Biochemist: The target is 2-amino-4-hydroxy-6-hydroxymethyldihydropteridine pyrophosphokinase from Prevotella, an enzyme of folate biosynthesis.

Its sequence is: MKTIITLGSNCHQEQNIHKAQIRLRQTFPGINFTKEEWTEPIGIVSDRFLNCMGSFETSYPLEYIQTCLKEIEIELGDSHENHQQGIVLIDLDLICYGDKKFKEIIWQK

The starting design, a 70-residue minibinder, is: SDPEFERHLLGEMEIFASNLERVNAEYAERIENAAGPGDLEDIQANYQEYLMMFDERAGTFEMLLAQARQ

Modelled complex:
Amino acid sequence: MKTIITLGSNCHQEQNIHKAQIRLRQTFPGINFTKEEWTEPIGIVSDRFLNCMGSFETSYPLEYIQTCLKEIEIELGDSHENHQQGIVLIDLDLICYGDKKFKEIIWQK
Amino acid sequence: SDPEFERHLLGEMEIFASNLERVNAEYAERIENAAGPGDLEDIQANYQEYLMMFDERAGTFEMLLAQARQ
């Protein structure tokens, strides 16, 4: 299954993106990341976002991938309270899993 | 059975348990330090949402582990 995720952070951006990349490489061996890209926030008042995409092939079930992404976000300190304040330590969003599409990439032009 | 996938699952389940322990401790402190009844109500509502989501993910891990072991 071709799997694509996005990574985004608007707080301690470089540190949090790099921490997420390390964990994602441990969890999903063979993942490749695009060059990081700075963008202005969309829909919130915050610092700039640093973003990238990760892509990999996997035979793991969709539910495992979704659960792992959430656990990595929590491990890296993401919280409901931070999001309510416009602070995104790390967002890991599933874009596609094989033929299934979940989200459009809003920060890519 | 799928012993490689089971190993990955068990590793991720350890992280899940650590996340749950940390979140419980954080909310215990926030409940103790709530600024008033309205603040306490908001904290408890957010905590209940986390607990519901953790319970759902715990069920997912258990299902996946059973599948890896069959």
């Amino acid at each position: 299954m071709k799997t694509i995720i996005t990574l985004g952070s608007n707080c301690h951006q470089e540190q949090n993106i790099h921490k997420a990349q390390i964990r994602l490489r441990q969890t999903f061996p063979g993942i490749n990341f695009t060059k990081e890209e700075w963008t202005e926030p969309i829909g919130i008042v915050s610092d700039r976002f640093l973003n990238c995409m990760g892509s990999f092939e996997t035979s793991y079930p969709l539910e495992y991938i979704q659960t792992c992404l959430k656990e990595i976000e929590i491990e890296l300190g993401d919280s409901h309270e931070n999001h309510q304040q416009g602070i995104v330590l790390i967002d890991l969003d599933l874009i596609c899993y094989g033929d299934k599409k979940f989200k459009e990439i809003i920060w890519q032009k | 059975s799928d012993p490689e996938f089971e190993r990955h699952l068990l590793g991720e389940m350890e992280i899940f348990a650590s996340n749950l322990e940390r979140v419980n401790a954080e909310y215990a402190e926030r409940i103790e330090n709530a600024a008033g009844p309205g603040d306490l109500e908001d904290i408890q509502a957010n905590y209940q949402e986390y607990l519901m989501m953790f319970d759902e993910r715990a069920g997912t891990f258990e299902m996946l582990l059973a599948q890896a072991r069959q």

Where does it sit?

Structural biologist: Its two helices lie along a mostly helical stretch of the target, from loop residues Tyr60 and Pro61, past Tyr64, Glu71 and Ile74, to His80 and Glu81. All structures and outcomes here are computed, not measured.

Biochemist: The first step is His8Tyr. Binder His8 rests against target Tyr60 and hydrogen-bonds to it. What's the predicted outcome against the reference, meaning the best design so far?

Structural biologist: A large reduction in binding. The variant cannot be placed reliably on the target. Perhaps the larger tyrosine cannot reproduce histidine's fit and hydrogen bond.

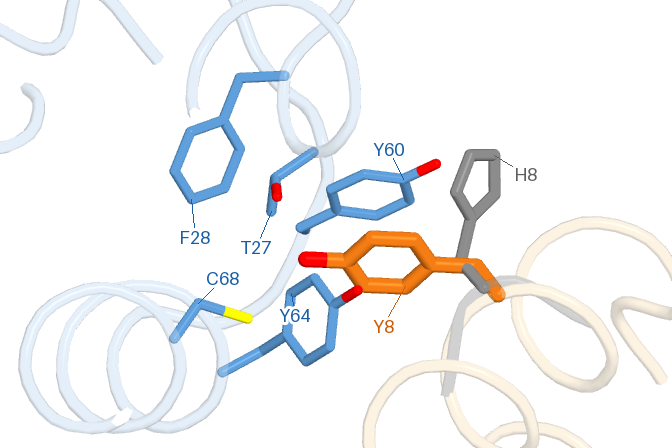
His8Tyr is overlaid on the earlier design's pose, with the old side chain gray, the new one orange, and target residues including Tyr60 and Tyr64 blue. The close-ups each come from a single predicted structure, whose polar contacts are dashed; a bond that most other predictions lack is treated as absent in the text.

Biochemist: Binder Phe5 nestles against target Tyr60, Pro61 and Tyr64. Explain briefly how Phe5Leu changes binding.

Structural biologist: It sharply erodes predicted binding, leaving no trustworthy pose. Leucine is hydrophobic too, but probably lacks the flat surface those three rings favor.

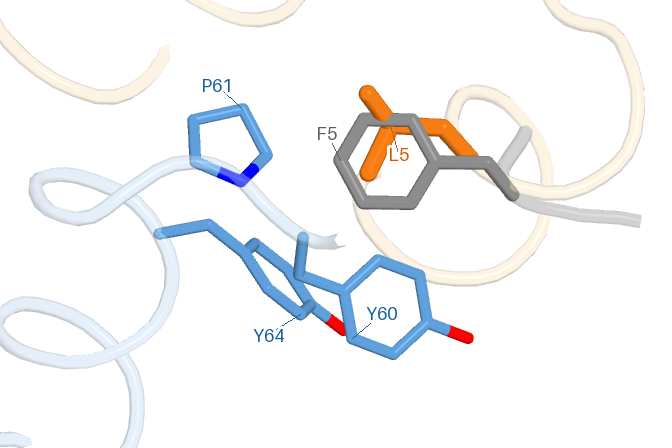
Phe5Leu is shown with target Tyr60, Pro61 and Tyr64.

Biochemist: Phe16Ala removes a first-helix ring that touches target Glu71. Does this variant bind less well than the reference?

Structural biologist: No, it is predicted to bind far better, and becomes the reference. Ala16 still touches Glu71. Binder Ile15 and Phe61 gain contacts with target Arg23 and Cys68 respectively, while binder Arg57 stops packing against Glu71. Removing bulk may let the helices settle better.

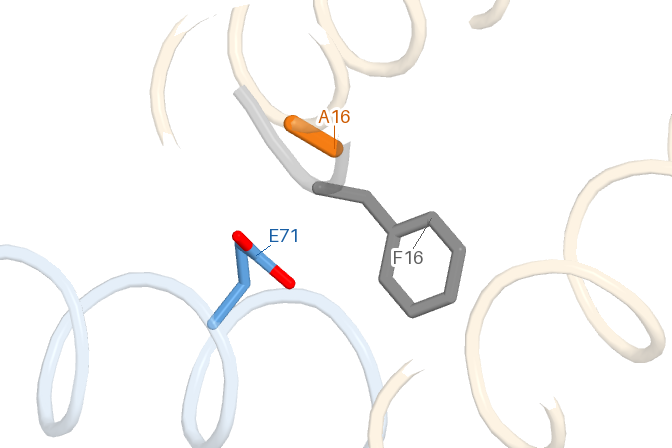
Phe16Ala is shown beside target Glu71.

Biochemist: Asp55, in the binder's second helix, has no lasting target contact. What's the outcome of Asp55Ala?

Structural biologist: No meaningful shift in predicted binding. Alanine makes no steady contact either, which probably explains it. Asp55 stays.

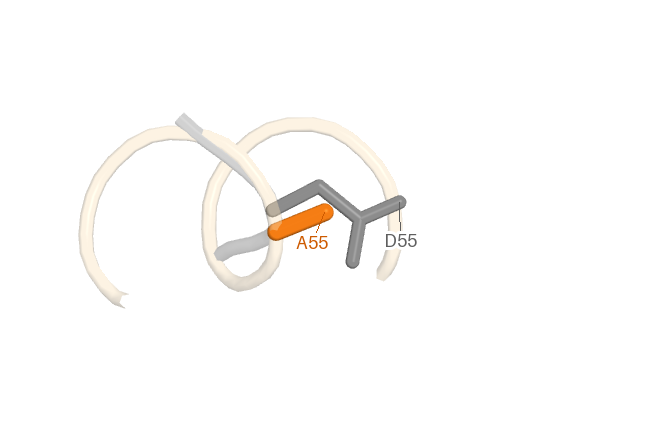
Asp55Ala is shown with no target residue near enough to draw.

Biochemist: Phe5Tyr adds a hydroxyl to the ring meeting target Tyr60, Pro61 and Tyr64. How does that change binding?

Structural biologist: It greatly erodes computed binding. Those three contacts persist, but binder Phe61 loses target Tyr64 and Cys68, while binder Glu49 and Leu64 pick up target His80 and Glu63 respectively. Accommodating the hydroxyl may shift the binder unfavorably.

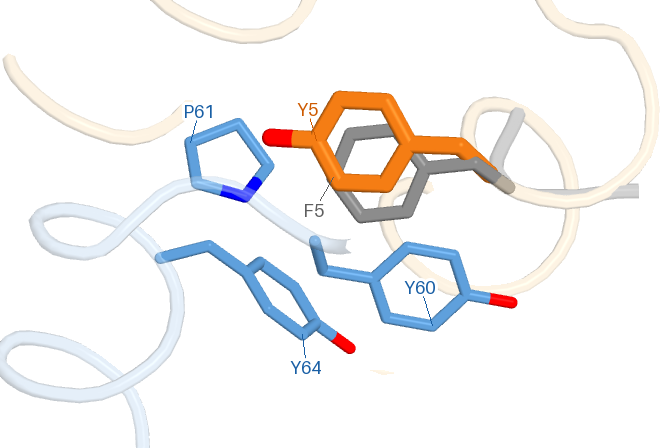
Phe5Tyr appears against target Tyr60, Pro61 and Tyr64.

Biochemist: Binder Glu49, in the second helix, only grazes target His80. Does Glu49Thr bind less well than the reference?

Structural biologist: Yes, less well in the prediction. Threonine has no stable target contact, though losing so faint a touch hardly explains the drop.

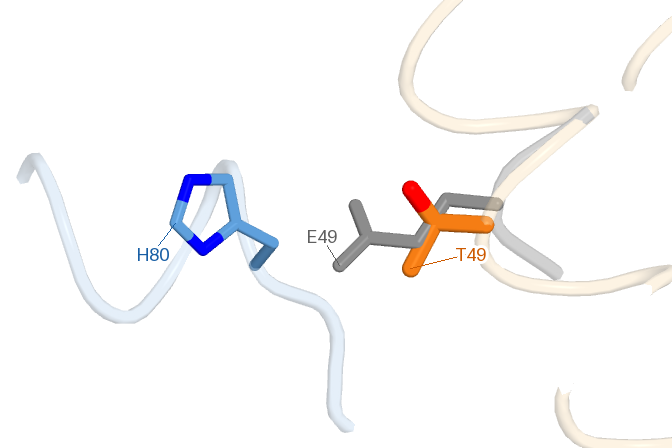
Glu49Thr is shown with target His80.

Biochemist: Glu12, in the binder's first helix, forms a salt bridge with target Arg23, hydrogen-bonds to Thr27, and lies against Thr27 and Tyr64. What's the outcome of Glu12Leu?

Structural biologist: A predicted improvement, so this swap joins Phe16Ala in the reference. Leucine gives up the polar links and contacts target Tyr64, Thr67, Cys68 and Glu71, suggesting that this patch prefers a hydrophobic partner.

Other contacts shift too. Binder Asn19 gains a hydrogen bond to target Glu71's backbone and contact with Ile74, and binder Arg22 moves its hydrogen bond from target Glu75's backbone to Ile74's. Binder Leu9 and Ile15 lose their packing against target Tyr64 and Arg23 respectively.

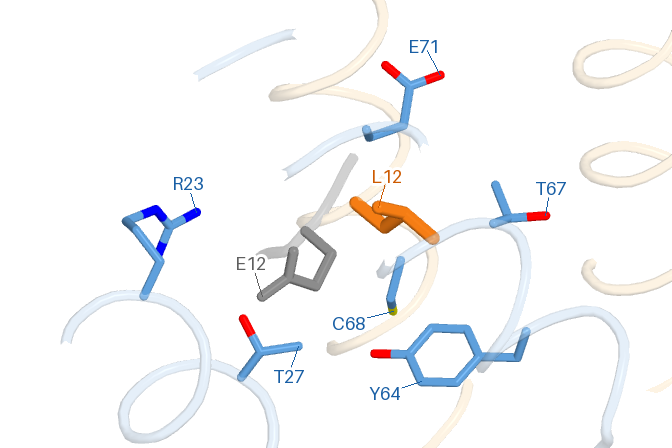
Glu12Leu appears among target Arg23, Thr27, Tyr64, Thr67, Cys68 and Glu71.

Biochemist: One turn along, binder Ile15 now just brushes target Arg23, Glu71 and Glu75. Briefly, what does Ile15Asn do?

Structural biologist: It leaves predicted binding as is. Asparagine hydrogen-bonds to target Glu75, but may simply be exchanging a similar bond with water. Ile15 stays.

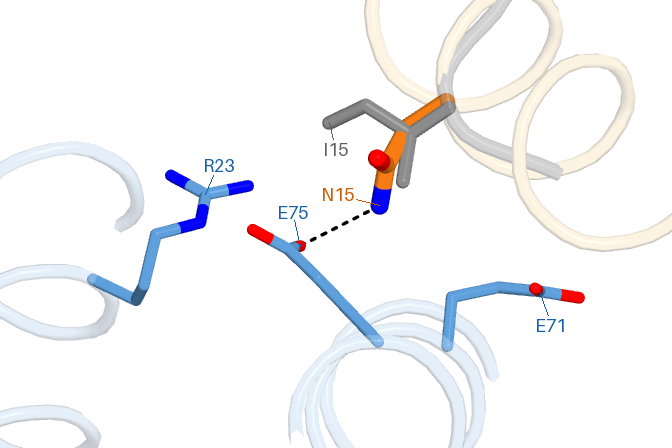
Ile15Asn is shown with target Arg23, Glu71 and Glu75.

Biochemist: Met53, in the binder's second helix, makes no persistent target contact. Does Met53Glu bind less well than the reference?

Structural biologist: No, it is modelled to bind better, and the swap is carried forward. Glu53 hydrogen-bonds to target His80, which binder Asn46 now touches too. The carboxylate plausibly secures this end of the interface by pairing with the histidine ring.

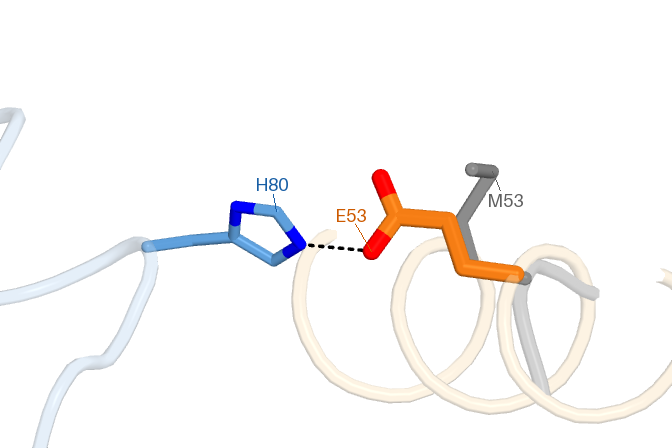
Met53Glu appears beside target His80.

Biochemist: Nearby, binder Tyr50 leans on target Ile74. What's the outcome of Tyr50Phe?

Structural biologist: No meaningful predicted shift. Phenylalanine keeps that contact, so the hydroxyl seems dispensable. The reference keeps Tyr50.

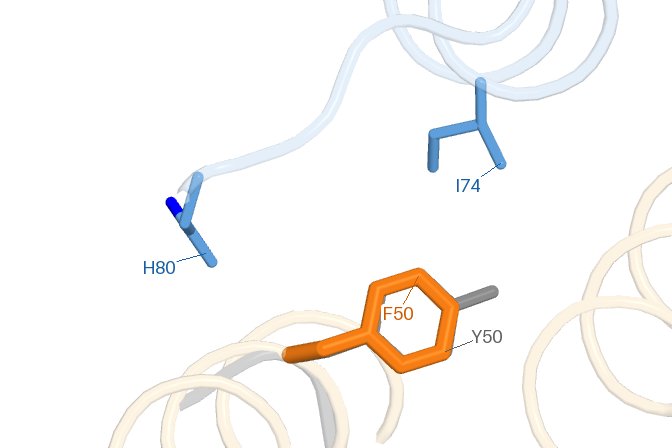
Tyr50Phe is shown with target Ile74 and His80.

Biochemist: Binder Leu12 covers target Tyr64, Thr67, Cys68 and Glu71. How does Leu12Met change binding?

Structural biologist: Expected binding stays level, so leucine remains. Methionine holds only Tyr64 and Cys68, and binder Met63 loses target Glu63, but binder His8, Leu9 and Arg57 gain contacts. Either hydrophobic side chain apparently serves.

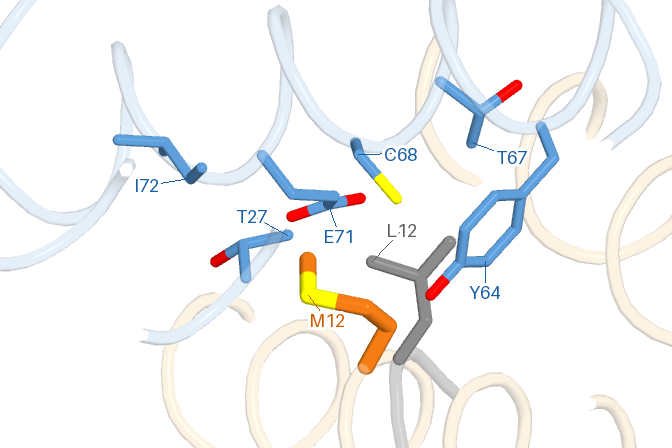
Leu12Met appears among target residues including Tyr64, Thr67, Cys68 and Glu71.

Biochemist: Phe5Val replaces the ring lying against target Tyr60, Pro61 and Tyr64. Does it bind less well than the reference?

Structural biologist: Yes, far less well, by prediction. Valine reaches only Tyr60 and seems too short to span the patch. Elsewhere, binder Leu9 regains target Tyr64, while binder Met63 loses target Glu63.

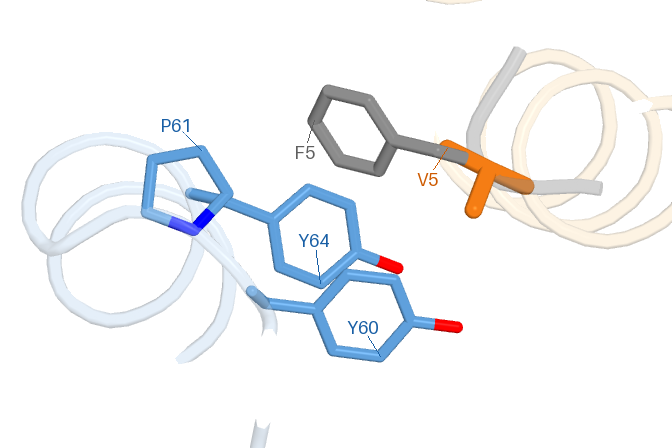
Phe5Val is shown with target Tyr60, Pro61 and Tyr64.

Biochemist: Asn19, in the binder's first helix, hydrogen-bonds to target Glu71's backbone and side chain, and touches Ile74 and Glu75. What's the outcome of Asn19Val?

Structural biologist: A large reduction in predicted binding. Valine retains only Glu75. Binder Leu12 also loses target Thr67 and Glu71, and binder Asn46 stops packing against target His80. The amide's hydrogen bonds, which valine's side chain cannot make, probably position the helix.

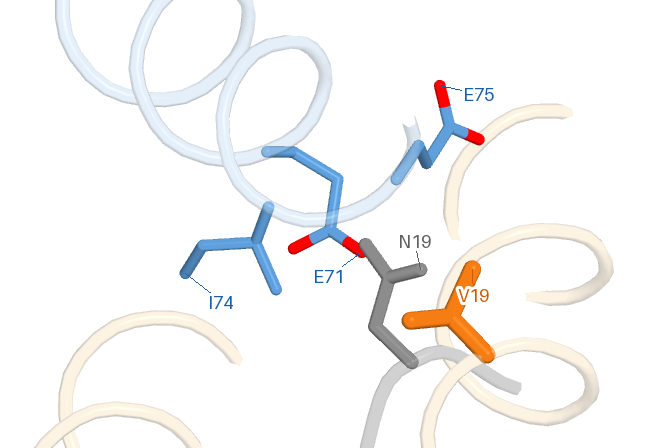
Asn19Val appears beside target Glu71, Ile74 and Glu75.

Biochemist: Back at binder Phe5, with its target partners Tyr60, Pro61 and Tyr64, how does Phe5Ile change binding?

Structural biologist: It severely erodes modelled binding. Isoleucine touches only Tyr60, and although binder His8 and Leu9 gain contact with target Tyr64, that apparently cannot replace the ring's fit.

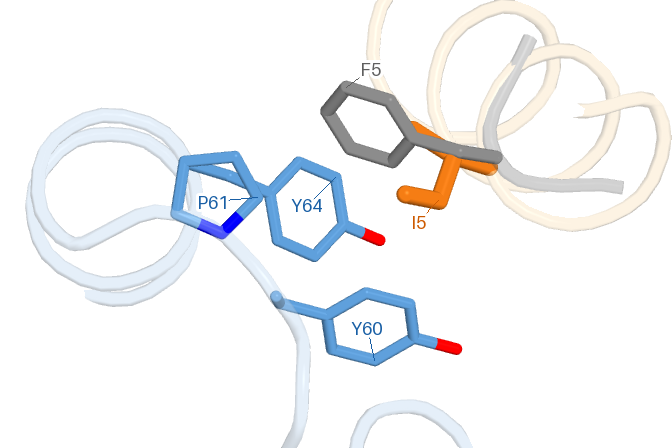
Phe5Ile is shown with target Tyr60, Pro61 and Tyr64.

Biochemist: Asn46, in the binder's second helix, touches target His80 and Glu81 and hydrogen-bonds to Glu81 and Gln84. Does Asn46Arg bind less well than the reference?

Structural biologist: Yes, predicted binding is weaker. Arginine still touches Glu81 and bonds to Gln84, but loses the His80 contact and the Glu81 hydrogen bond. Binder Arg30 replaces binder Tyr27 in packing against Glu81. A compact amide seems to fit better, despite arginine's complementary charge.

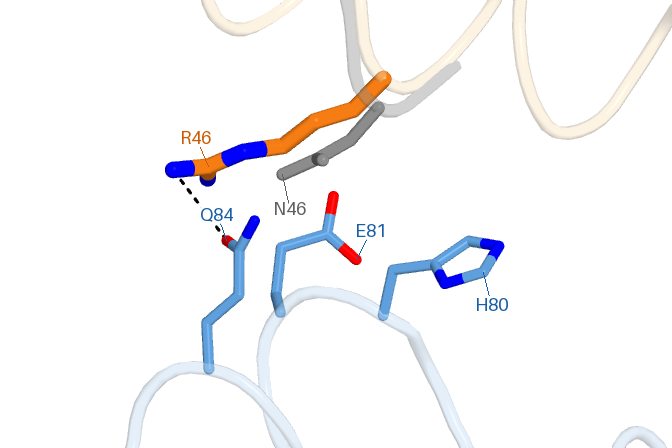
Asn46Arg appears with target His80, Glu81 and Gln84.

Biochemist: Further along, binder Arg57 lies against target Lys70 and forms a salt bridge with Glu71. What's the outcome of Arg57Thr?

Structural biologist: No meaningful shift in computed binding, so Arg57 stays. Threonine merely skims target Thr67, Lys70 and Glu71, suggesting the salt bridge brings little net benefit.

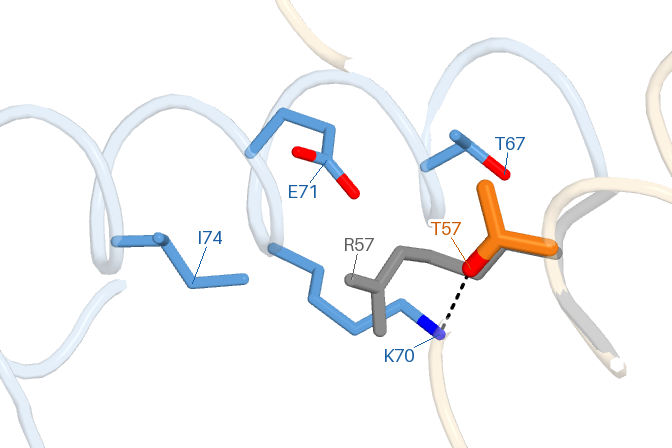
Arg57Thr is shown with target Thr67, Lys70, Glu71 and Ile74.

Biochemist: In the current reference, binder Glu49 rests against target His80. Explain briefly what Glu49Tyr does.

Structural biologist: It leaves predicted binding about the same and is not kept. Tyrosine maintains the His80 contact. Binder Asn46 loses target His80 and Gln84, and binder Tyr27 stops packing against target Glu81. The contacts don't explain why those losses cost so little.

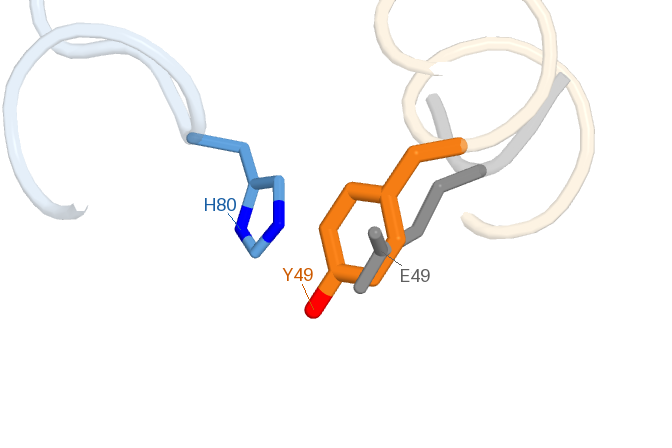
Glu49Tyr appears beside target His80.

Biochemist: Glu49Asn shortens that same neighbor of target His80 and removes its charge. Does it bind less well than the reference?

Structural biologist: No, just as well in the prediction, and Glu49 stays. Asparagine scarcely reaches His80, so neither close contact nor charge appears essential here.

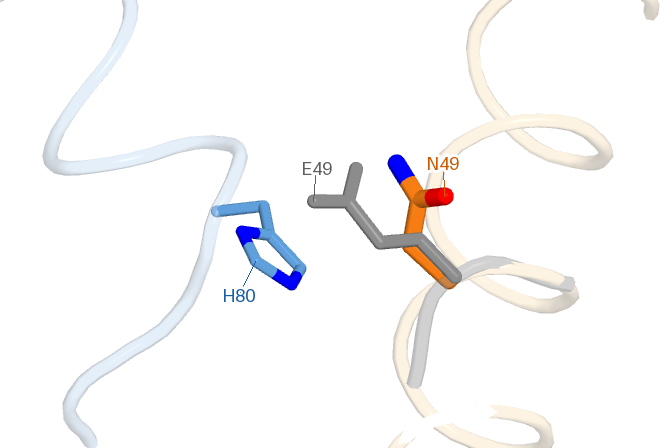
Glu49Asn is shown with target His80.

Biochemist: Which design ranks best overall?

Structural biologist: Phe16Ala/Glu12Leu/Met53Glu, which has a confidently modelled interface and is predicted to bind far better than the start.

Its sequence is: SDPEFERHLLGLMEIAASNLERVNAEYAERIENAAGPGDLEDIQANYQEYLMEFDERAGTFEMLLAQARQ

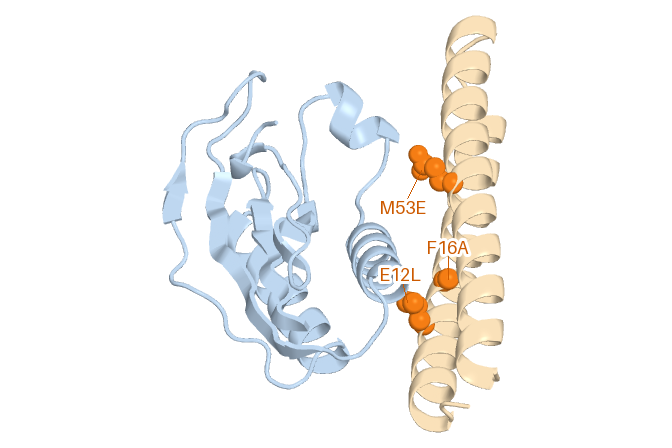
The final complex shows the target in pale blue and the binder in pale orange, with the Phe16Ala/Glu12Leu/Met53Glu side chains as orange spheres.

Biochemist: So what does this target want from a binder?

Structural biologist: On the binder's first helix, the predictions favor phenylalanine at 5 against target Tyr60, Pro61 and Tyr64, and histidine at 8 bonding to Tyr60. They prefer hydrophobic leucine or methionine at 12 over target Tyr64 and Cys68, a small alanine at 16, and asparagine at 19 bonding to target Glu71. On the second helix, they favor polar partners for the region around target His80: asparagine at 46 and glutamate at 53. Binder positions 15, 50, 55 and 57 each tolerate the one swap tried.

The predictions disfavor leucine, valine, isoleucine and even tyrosine at 5, along with tyrosine at 8, glutamate at 12, bulky phenylalanine at 16, valine at 19 and arginine at 46. Threonine at 49 also fares worse, although tyrosine and asparagine are tolerated there in a later reference.